# Shaping a nanobody against a helix-turn-helix regulator

The target is a helix-turn-helix transcriptional regulator from Actinomycetes: MLRAMHAAPGRPWTLASLADTAGVSRSTLADRFVKVVGKPPLTYLKDWRMTLAADLLAESTSTVAAVAHQVGYADAFGFSTAFKRFHGVNPTECRTSCRT

The starting nanobody, numbered sequentially along its chain: QVQLQESGGGLVQPGGSLRLSCAASGFSMKYRVMYWVRQAPEKGLEWVSTIWPDGNTKYYKDSVKGRFTVSRDNAKNTLYLQMNSLKPEDAAQYYCAKPNVSRGYPYPHDPSGLYRGQGTQVTVSS

Here is the predicted structure of the unmutated complex.
Amino acid sequence: MLRAMHAAPGRPWTLASLADTAGVSRSTLADRFVKVVGKPPLTYLKDWRMTLAADLLAESTSTVAAVAHQVGYADAFGFSTAFKRFHGVNPTECRTSCRT
Amino acid sequence: QVQLQESGGGLVQPGGSLRLSCAASGFSMKYRVMYWVRQAPEKGLEWVSTIWPDGNTKYYKDSVKGRFTVSRDNAKNTLYLQMNSLKPEDAAQYYCAKPNVSRGYPYPHDPSGLYRGQGTQVTVSS
Repeated sequence: MLRAMHAAPGRPWTLASLADTAGVSRSTLADRFVKVVGKPPLTYLKDWRMTLAADLLAESTSTVAAVAHQVGYADAFGFSTAFKRFHGVNPTECRTSCRT
Repeated sequence: QVQLQESGGGLVQPGGSLRLSCAASGFSMKYRVMYWVRQAPEKGLEWVSTIWPDGNTKYYKDSVKGRFTVSRDNAKNTLYLQMNSLKPEDAAQYYCAKPNVSRGYPYPHDPSGLYRGQGTQVTVSS
């Protein structure tokens, strides 16, 4: 269930592909996932990508663009916007403050 | 350098309580999903609890749900696990853990890829 998302967080998961991987209908996946996890599946993935990105920025020398692509964003601008919305700081600021 | 230092373990009777603490240094816990994991002598490493950066999104292994409460104080860079109604099955070395970026990992199925401290022992005996 969650294993696939955590193993390949940069994959362009859809509700359909997650449901197929879990062997259930899309509505069943969404219902079970919210009940167990407390978030819709794609919301969980988005939030996970943002937490993983902070670790990558703090613990590696990867560029912001490389981190964006690794967590499933097509471009660094969209990634940076989502990152700042989630964490309250931009990716460059996080690289400094996430290390301390 | 990254360090996680667990404390608060000890010997307790069944039904008793312990509060574990984990002091983090060398990184900011504020932006991290943090974990509690445990290892008993005849078992592999077992996930116990997860808490997200907001401090409100929390997950527990089913067998501890309702008895254990994870919390964090980001200002103190410290993670906590309140353990109530302890059972003999809960006896283990308890570790706090953070994601290991080289493994890209994980909630909640394989804790072996996490960076963890030295742990603190919890012993439950009648």

All structures and binding effects here are computed, and confirming them would take experiments.

## CDR1 beside target W48 and T51

Q: Binder V33 rests against target W48 and T51. Does V33→Y make the binder less sticky in the prediction?

A: Yes, less sticky, and the starting design stays. No reliable pose emerges, perhaps because tyrosine is too bulky here.

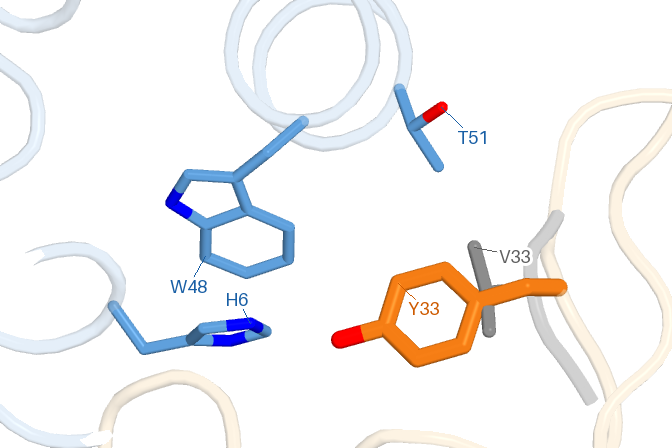
V33→Y near target H6, W48 and T51, with the old side chain gray, the new one orange and target residues blue. In every panel, a dashed line is a polar contact in that particular model; the text follows the consensus of the predictions, so the two can differ.

## CDR3, from target H6 to E59

Q: Binder Y105 only grazes target W48. Will the target be bound less tightly after Y105→F?

A: No, the prediction is tighter binding, making this the current lead. F105 meets target P9, L52, L56 and Q70, and binder P106 gains target L52, though contacts with target W48 and L2 lapse elsewhere. Shedding the hydroxyl probably suits this largely nonpolar patch.

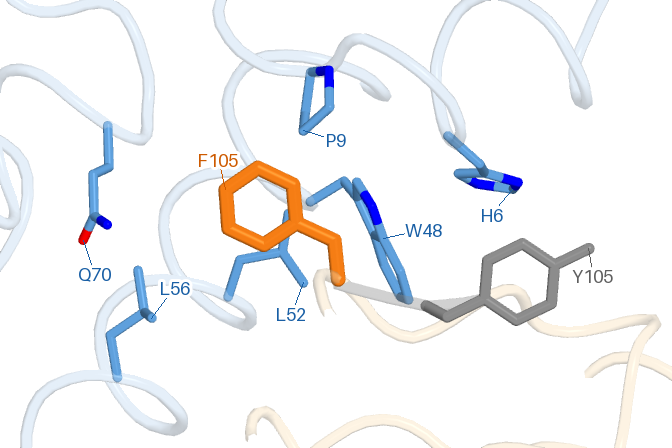
Y105→F among target P9, W48, L52, L56 and Q70.

Q: Binder Y107 lies against target R3 and H6. Is complex formation favored or disfavored by Y107→N?

A: Disfavored, as modelled. The shorter asparagine hardly reaches target H6 and loses R3, suggesting that the ring supplies useful packing.

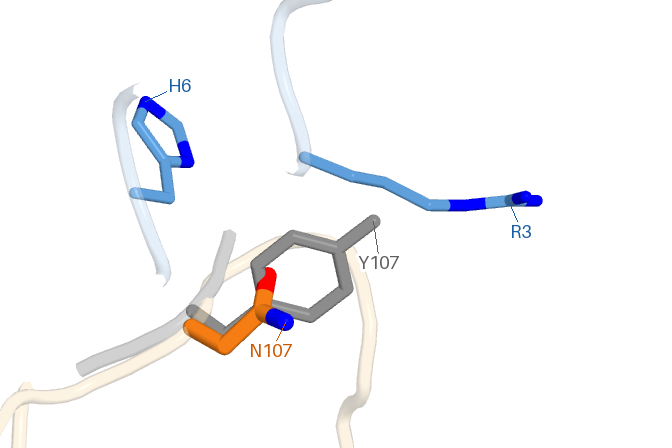
Y107→N beside target R3 and H6.

Q: Binder P99 touches target D55, and F105 covers the patch around target L52. Does P99→G/F105→V make the binder less sticky?

A: No, predicted stickiness is about equal, so the current lead stays. V105 keeps only target L52 and G99 makes little contact, but binder V101 gains a backbone hydrogen bond to target E59, which may compensate.

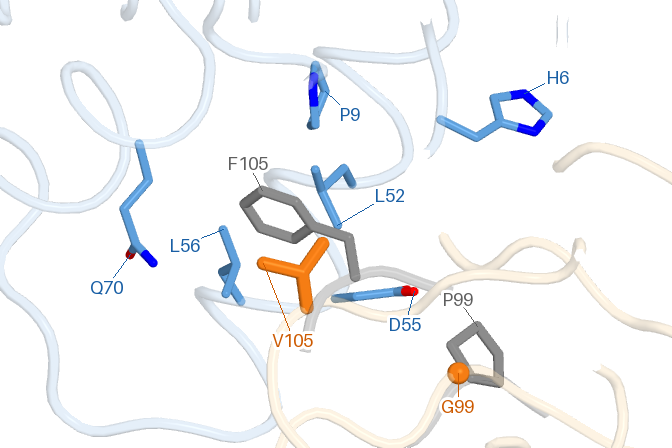
P99→G/F105→V near target P9, L52, D55 and L56.

Q: Binder N100 has no lasting contact, while P106 leans on target L52. Will the target be held less tightly after N100→D/P106→S?

A: No, more tightly by prediction, and both replacements carry forward. S106 only brushes the target, and D100 sits near the like charge of target E59, so their contacts don't explain the gain. Binder V101 gains a backbone hydrogen bond to that glutamate, possibly because the loop settles differently.

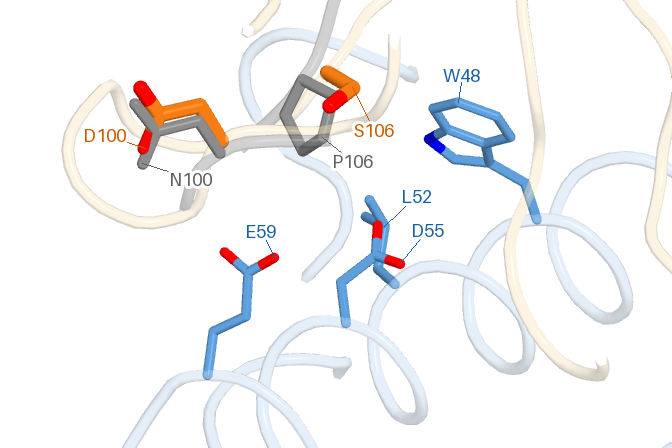
N100→D/P106→S near target W48, L52, D55 and E59.

Q: Binder Y107 now rests on target H6, and H109 skims target L2. Does Y107→N/H109→F favor or disfavor the complex?

A: It favors the modelled complex and becomes the current lead. N107 keeps target H6, while F109 nestles against target L2, H6 and V37. That added hydrophobic packing is a plausible reason, though H109→F is not tested alone.

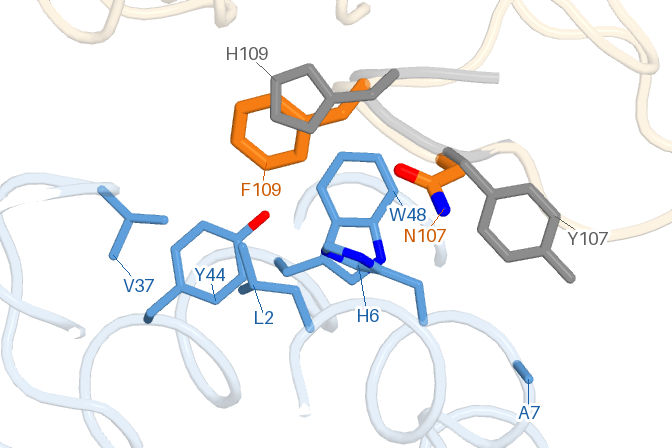
Y107→N/H109→F near target L2, H6 and V37.

## CDR1 and CDR2 contacts

Q: Binder Y31 sits against target H87, V89, C94 and C98, while T57 just reaches target K39. Is the Y31→N/T57→W variant less sticky?

A: Yes, it is predicted to be far less sticky. W57 meets target G38 and K39, but N31 keeps only the cysteines, and binder F109 loses target V37. The lost packing may outweigh the new.

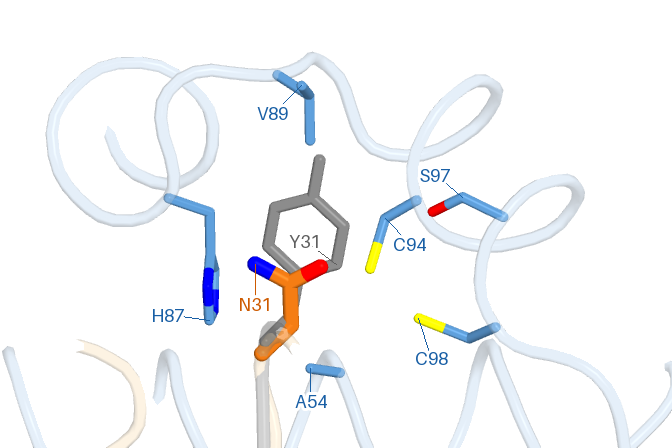
Y31→N near target H87, V89, C94 and C98.

## CDR3 along the target helices

Q: Binder F105 contacts target P9, L52 and L56. Will the target be bound less tightly after F105→Y?

A: Yes, computed binding weakens. Tyrosine lies against target W48 and L52, giving up P9 and L56, and binder F109 loses target V37. This reversal again suggests that the patch disfavors a hydroxyl.

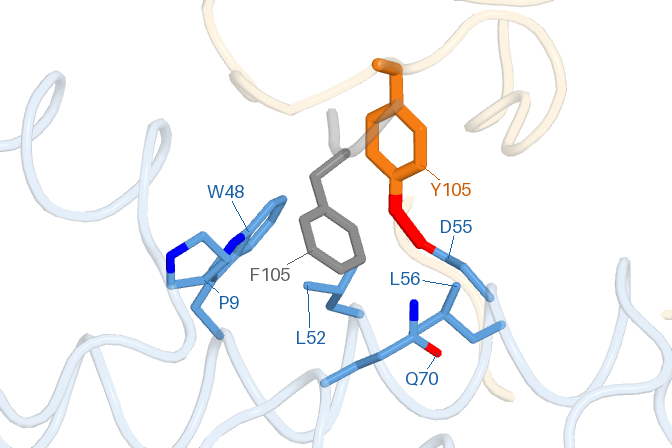
F105→Y among target P9, W48, L52 and L56.

Q: Binder D100 is near target E59, and S106 brushes target W48, L52 and D55. Is complex formation favored or disfavored by D100→K/S106→I?

A: Strongly disfavored in the prediction, with no dependable pose to interpret. Lysine looks attractive beside a glutamate, but either replacement might upset the loop's shape.

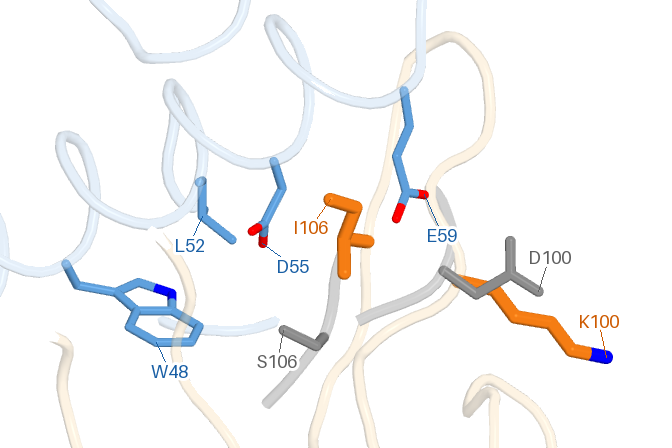
D100→K/S106→I laid onto the earlier design's pose, near target W48, L52, D55 and E59.

Q: Binder V33 touches target T51, and F109 touches target L2, H6 and V37. Does V33→M/F109→W make the binder less sticky?

A: Yes, less sticky, as modelled. M33 retains target T51, but W109 keeps only target L2. The larger ring may fit less well.

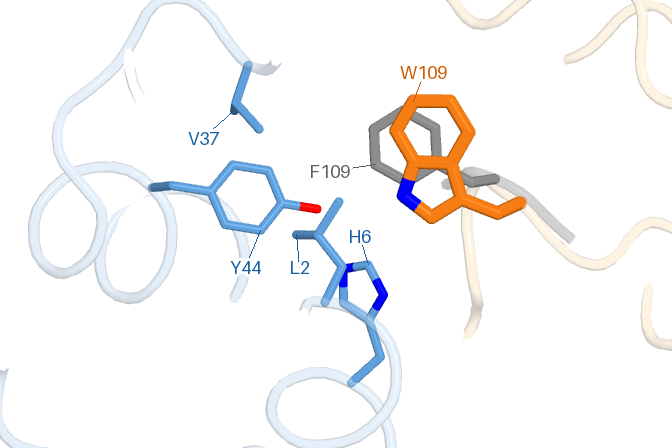
F109→W near target L2, H6, V37 and Y44.

Q: Binder V101 presses against target D55, L56 and E59, with its backbone bonded to E59. Will the grip loosen after V101→Q?

A: Yes, predicted binding is far weaker. Glutamine hydrogen-bonds to target D55 but loses L56 and E59, and binder Y59 loses its hydrogen bond to target V37. Despite new contacts elsewhere, a compact nonpolar side chain seems to seat the loop better.

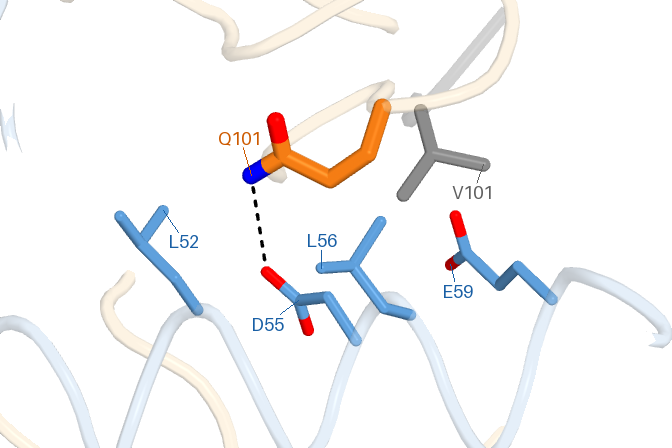
V101→Q beside target L52, D55, L56 and E59.

## The patches around target H87 and H6

Q: Binder Y31 covers the patch around target H87, and P108 meets target H6 and W48. Does Y31→I/P108→F favor or disfavor the complex?

A: It heavily disfavors the computed complex, leaving no trustworthy pose. Losing either the aromatic surface at 31 or proline's rigidity could be responsible.

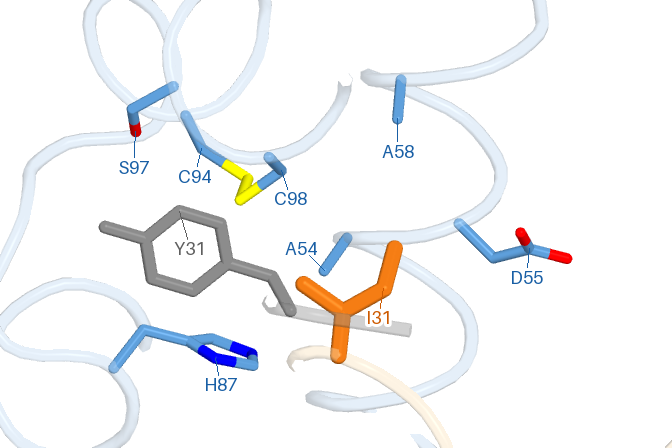
Y31→I near target H87, C94 and C98.

Q: Binder P99 touches target D55, and N107 touches target H6. Is the P99→I/N107→Y variant less sticky?

A: Yes, far less sticky by prediction. I99 adds target W48 and Y107 adds target L2 and R3, while binder F109 loses target V37. These contacts don't readily explain so large a drop. Since tyrosine earlier beats asparagine at 107, isoleucine or the changed neighbors may be straining the loop.

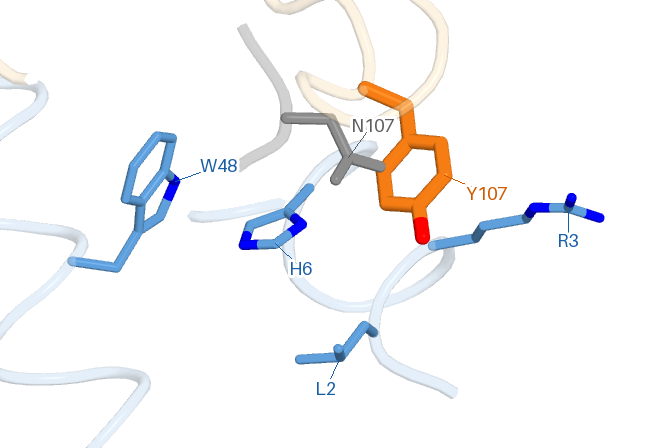
N107→Y beside target L2, R3, H6 and W48.

Q: Binder Y31 lies on the target's H87 patch, and V101 on target D55, L56 and E59. Will the target be bound less tightly after Y31→F/V101→K?

A: Yes, weaker binding is expected. F31 keeps tyrosine's partners, whereas K101 only grazes target E59 and loses the backbone hydrogen bond. That points toward position 101, though the pair doesn't isolate it.

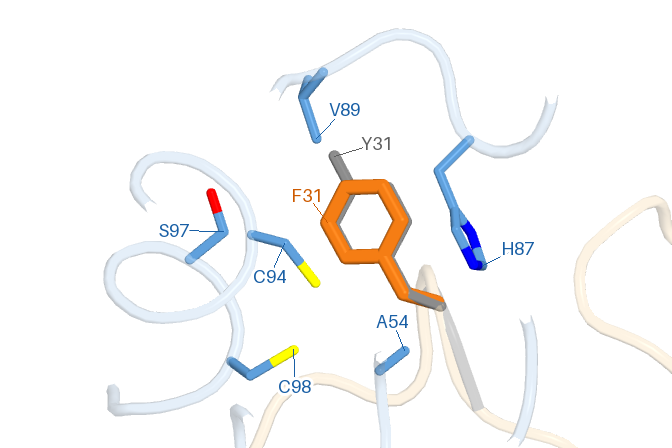
Y31→F near target H87, V89, C94 and C98.

## Around target W48

Q: Binder D100 neighbors target E59, and P108 rests on target H6 and W48. Is complex formation favored or disfavored by D100→K/P108→L?

A: Strongly disfavored, as computed, and the pose is uncertain. Reversing the charge again accompanies a large drop, but its effect cannot be separated from the second replacement.

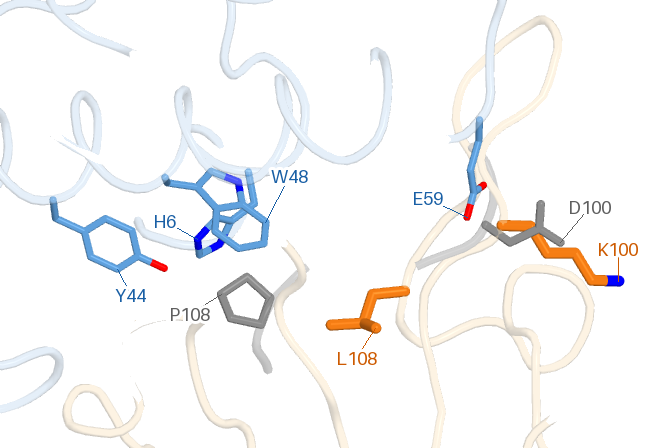
D100→K/P108→L laid onto the earlier design's pose, near target H6, Y44, W48 and E59.

Q: Binder Y31 occupies the target's H87 patch, while W52 spans target Y44, D47, W48, T51 and F86. Does Y31→W/W52→D make the binder less sticky?

A: Yes, predicted stickiness falls sharply, and no convincing pose appears. Aspartate would remove a broad packing surface and bring negative charge near target D47, while tryptophan might crowd position 31.

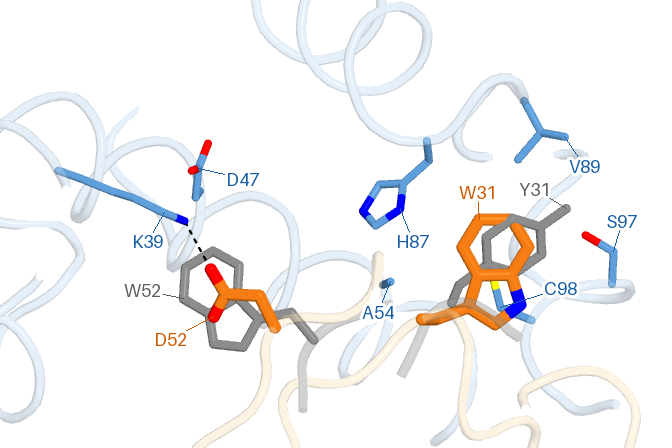
Y31→W/W52→D near target K39, D47, H87 and V89.

Q: Binder G26 skims target T100, and P108 sits against target H6 and W48. Will the target be held less tightly after G26→S/P108→L?

A: Yes, far less tightly in the prediction, again without a reliable pose. Every variant lacking binder P108 fares badly, suggesting that it braces the loop, although each carries another replacement.

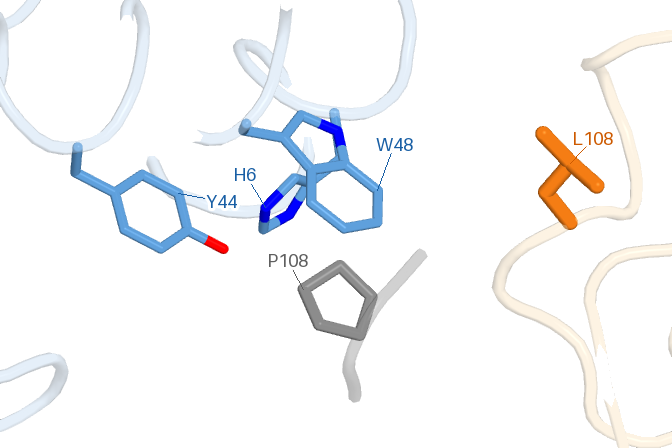
P108→L laid onto the earlier design's pose, near target H6, Y44 and W48.

## The whole interface

The best design carries N100→D/Y105→F/P106→S/Y107→N/H109→F and is predicted to bind far better than the start, with a confidently modelled interface: QVQLQESGGGLVQPGGSLRLSCAASGFSMKYRVMYWVRQAPEKGLEWVSTIWPDGNTKYYKDSVKGRFTVSRDNAKNTLYLQMNSLKPEDAAQYYCAKPDVSRGFSNPFDPSGLYRGQGTQVTVSS

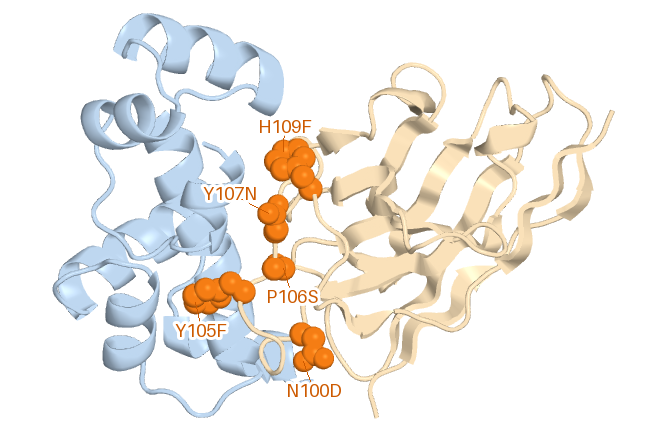
The final complex, with the target pale blue, the binder pale orange and side chains that differ from the start as orange spheres.

The predictions favor nonpolar CDR3 side chains of fitting size. Single replacements support phenylalanine over tyrosine at binder position 105, against target P9, L52 and L56, and valine over glutamine at 101. Paired replacements suggest phenylalanine at 109, against target L2, H6 and V37, proline at 108, and D100 together with S106.

Outside CDR3, the favored design keeps aromatic Y31 and W52 for broad packing, a small V33 against target T51, and Y59 hydrogen-bonded to the backbone of target V37. Binder R32 forms salt bridges with target D55 and E59, and binder K98 with target E59, though neither is varied.

The predictions discourage tyrosine at binder position 33 and long polar side chains at 101. More tentatively, they discourage isoleucine at 99, tryptophan at 109, giving up W52 or P108, and adding lysine simply because target E59 is near.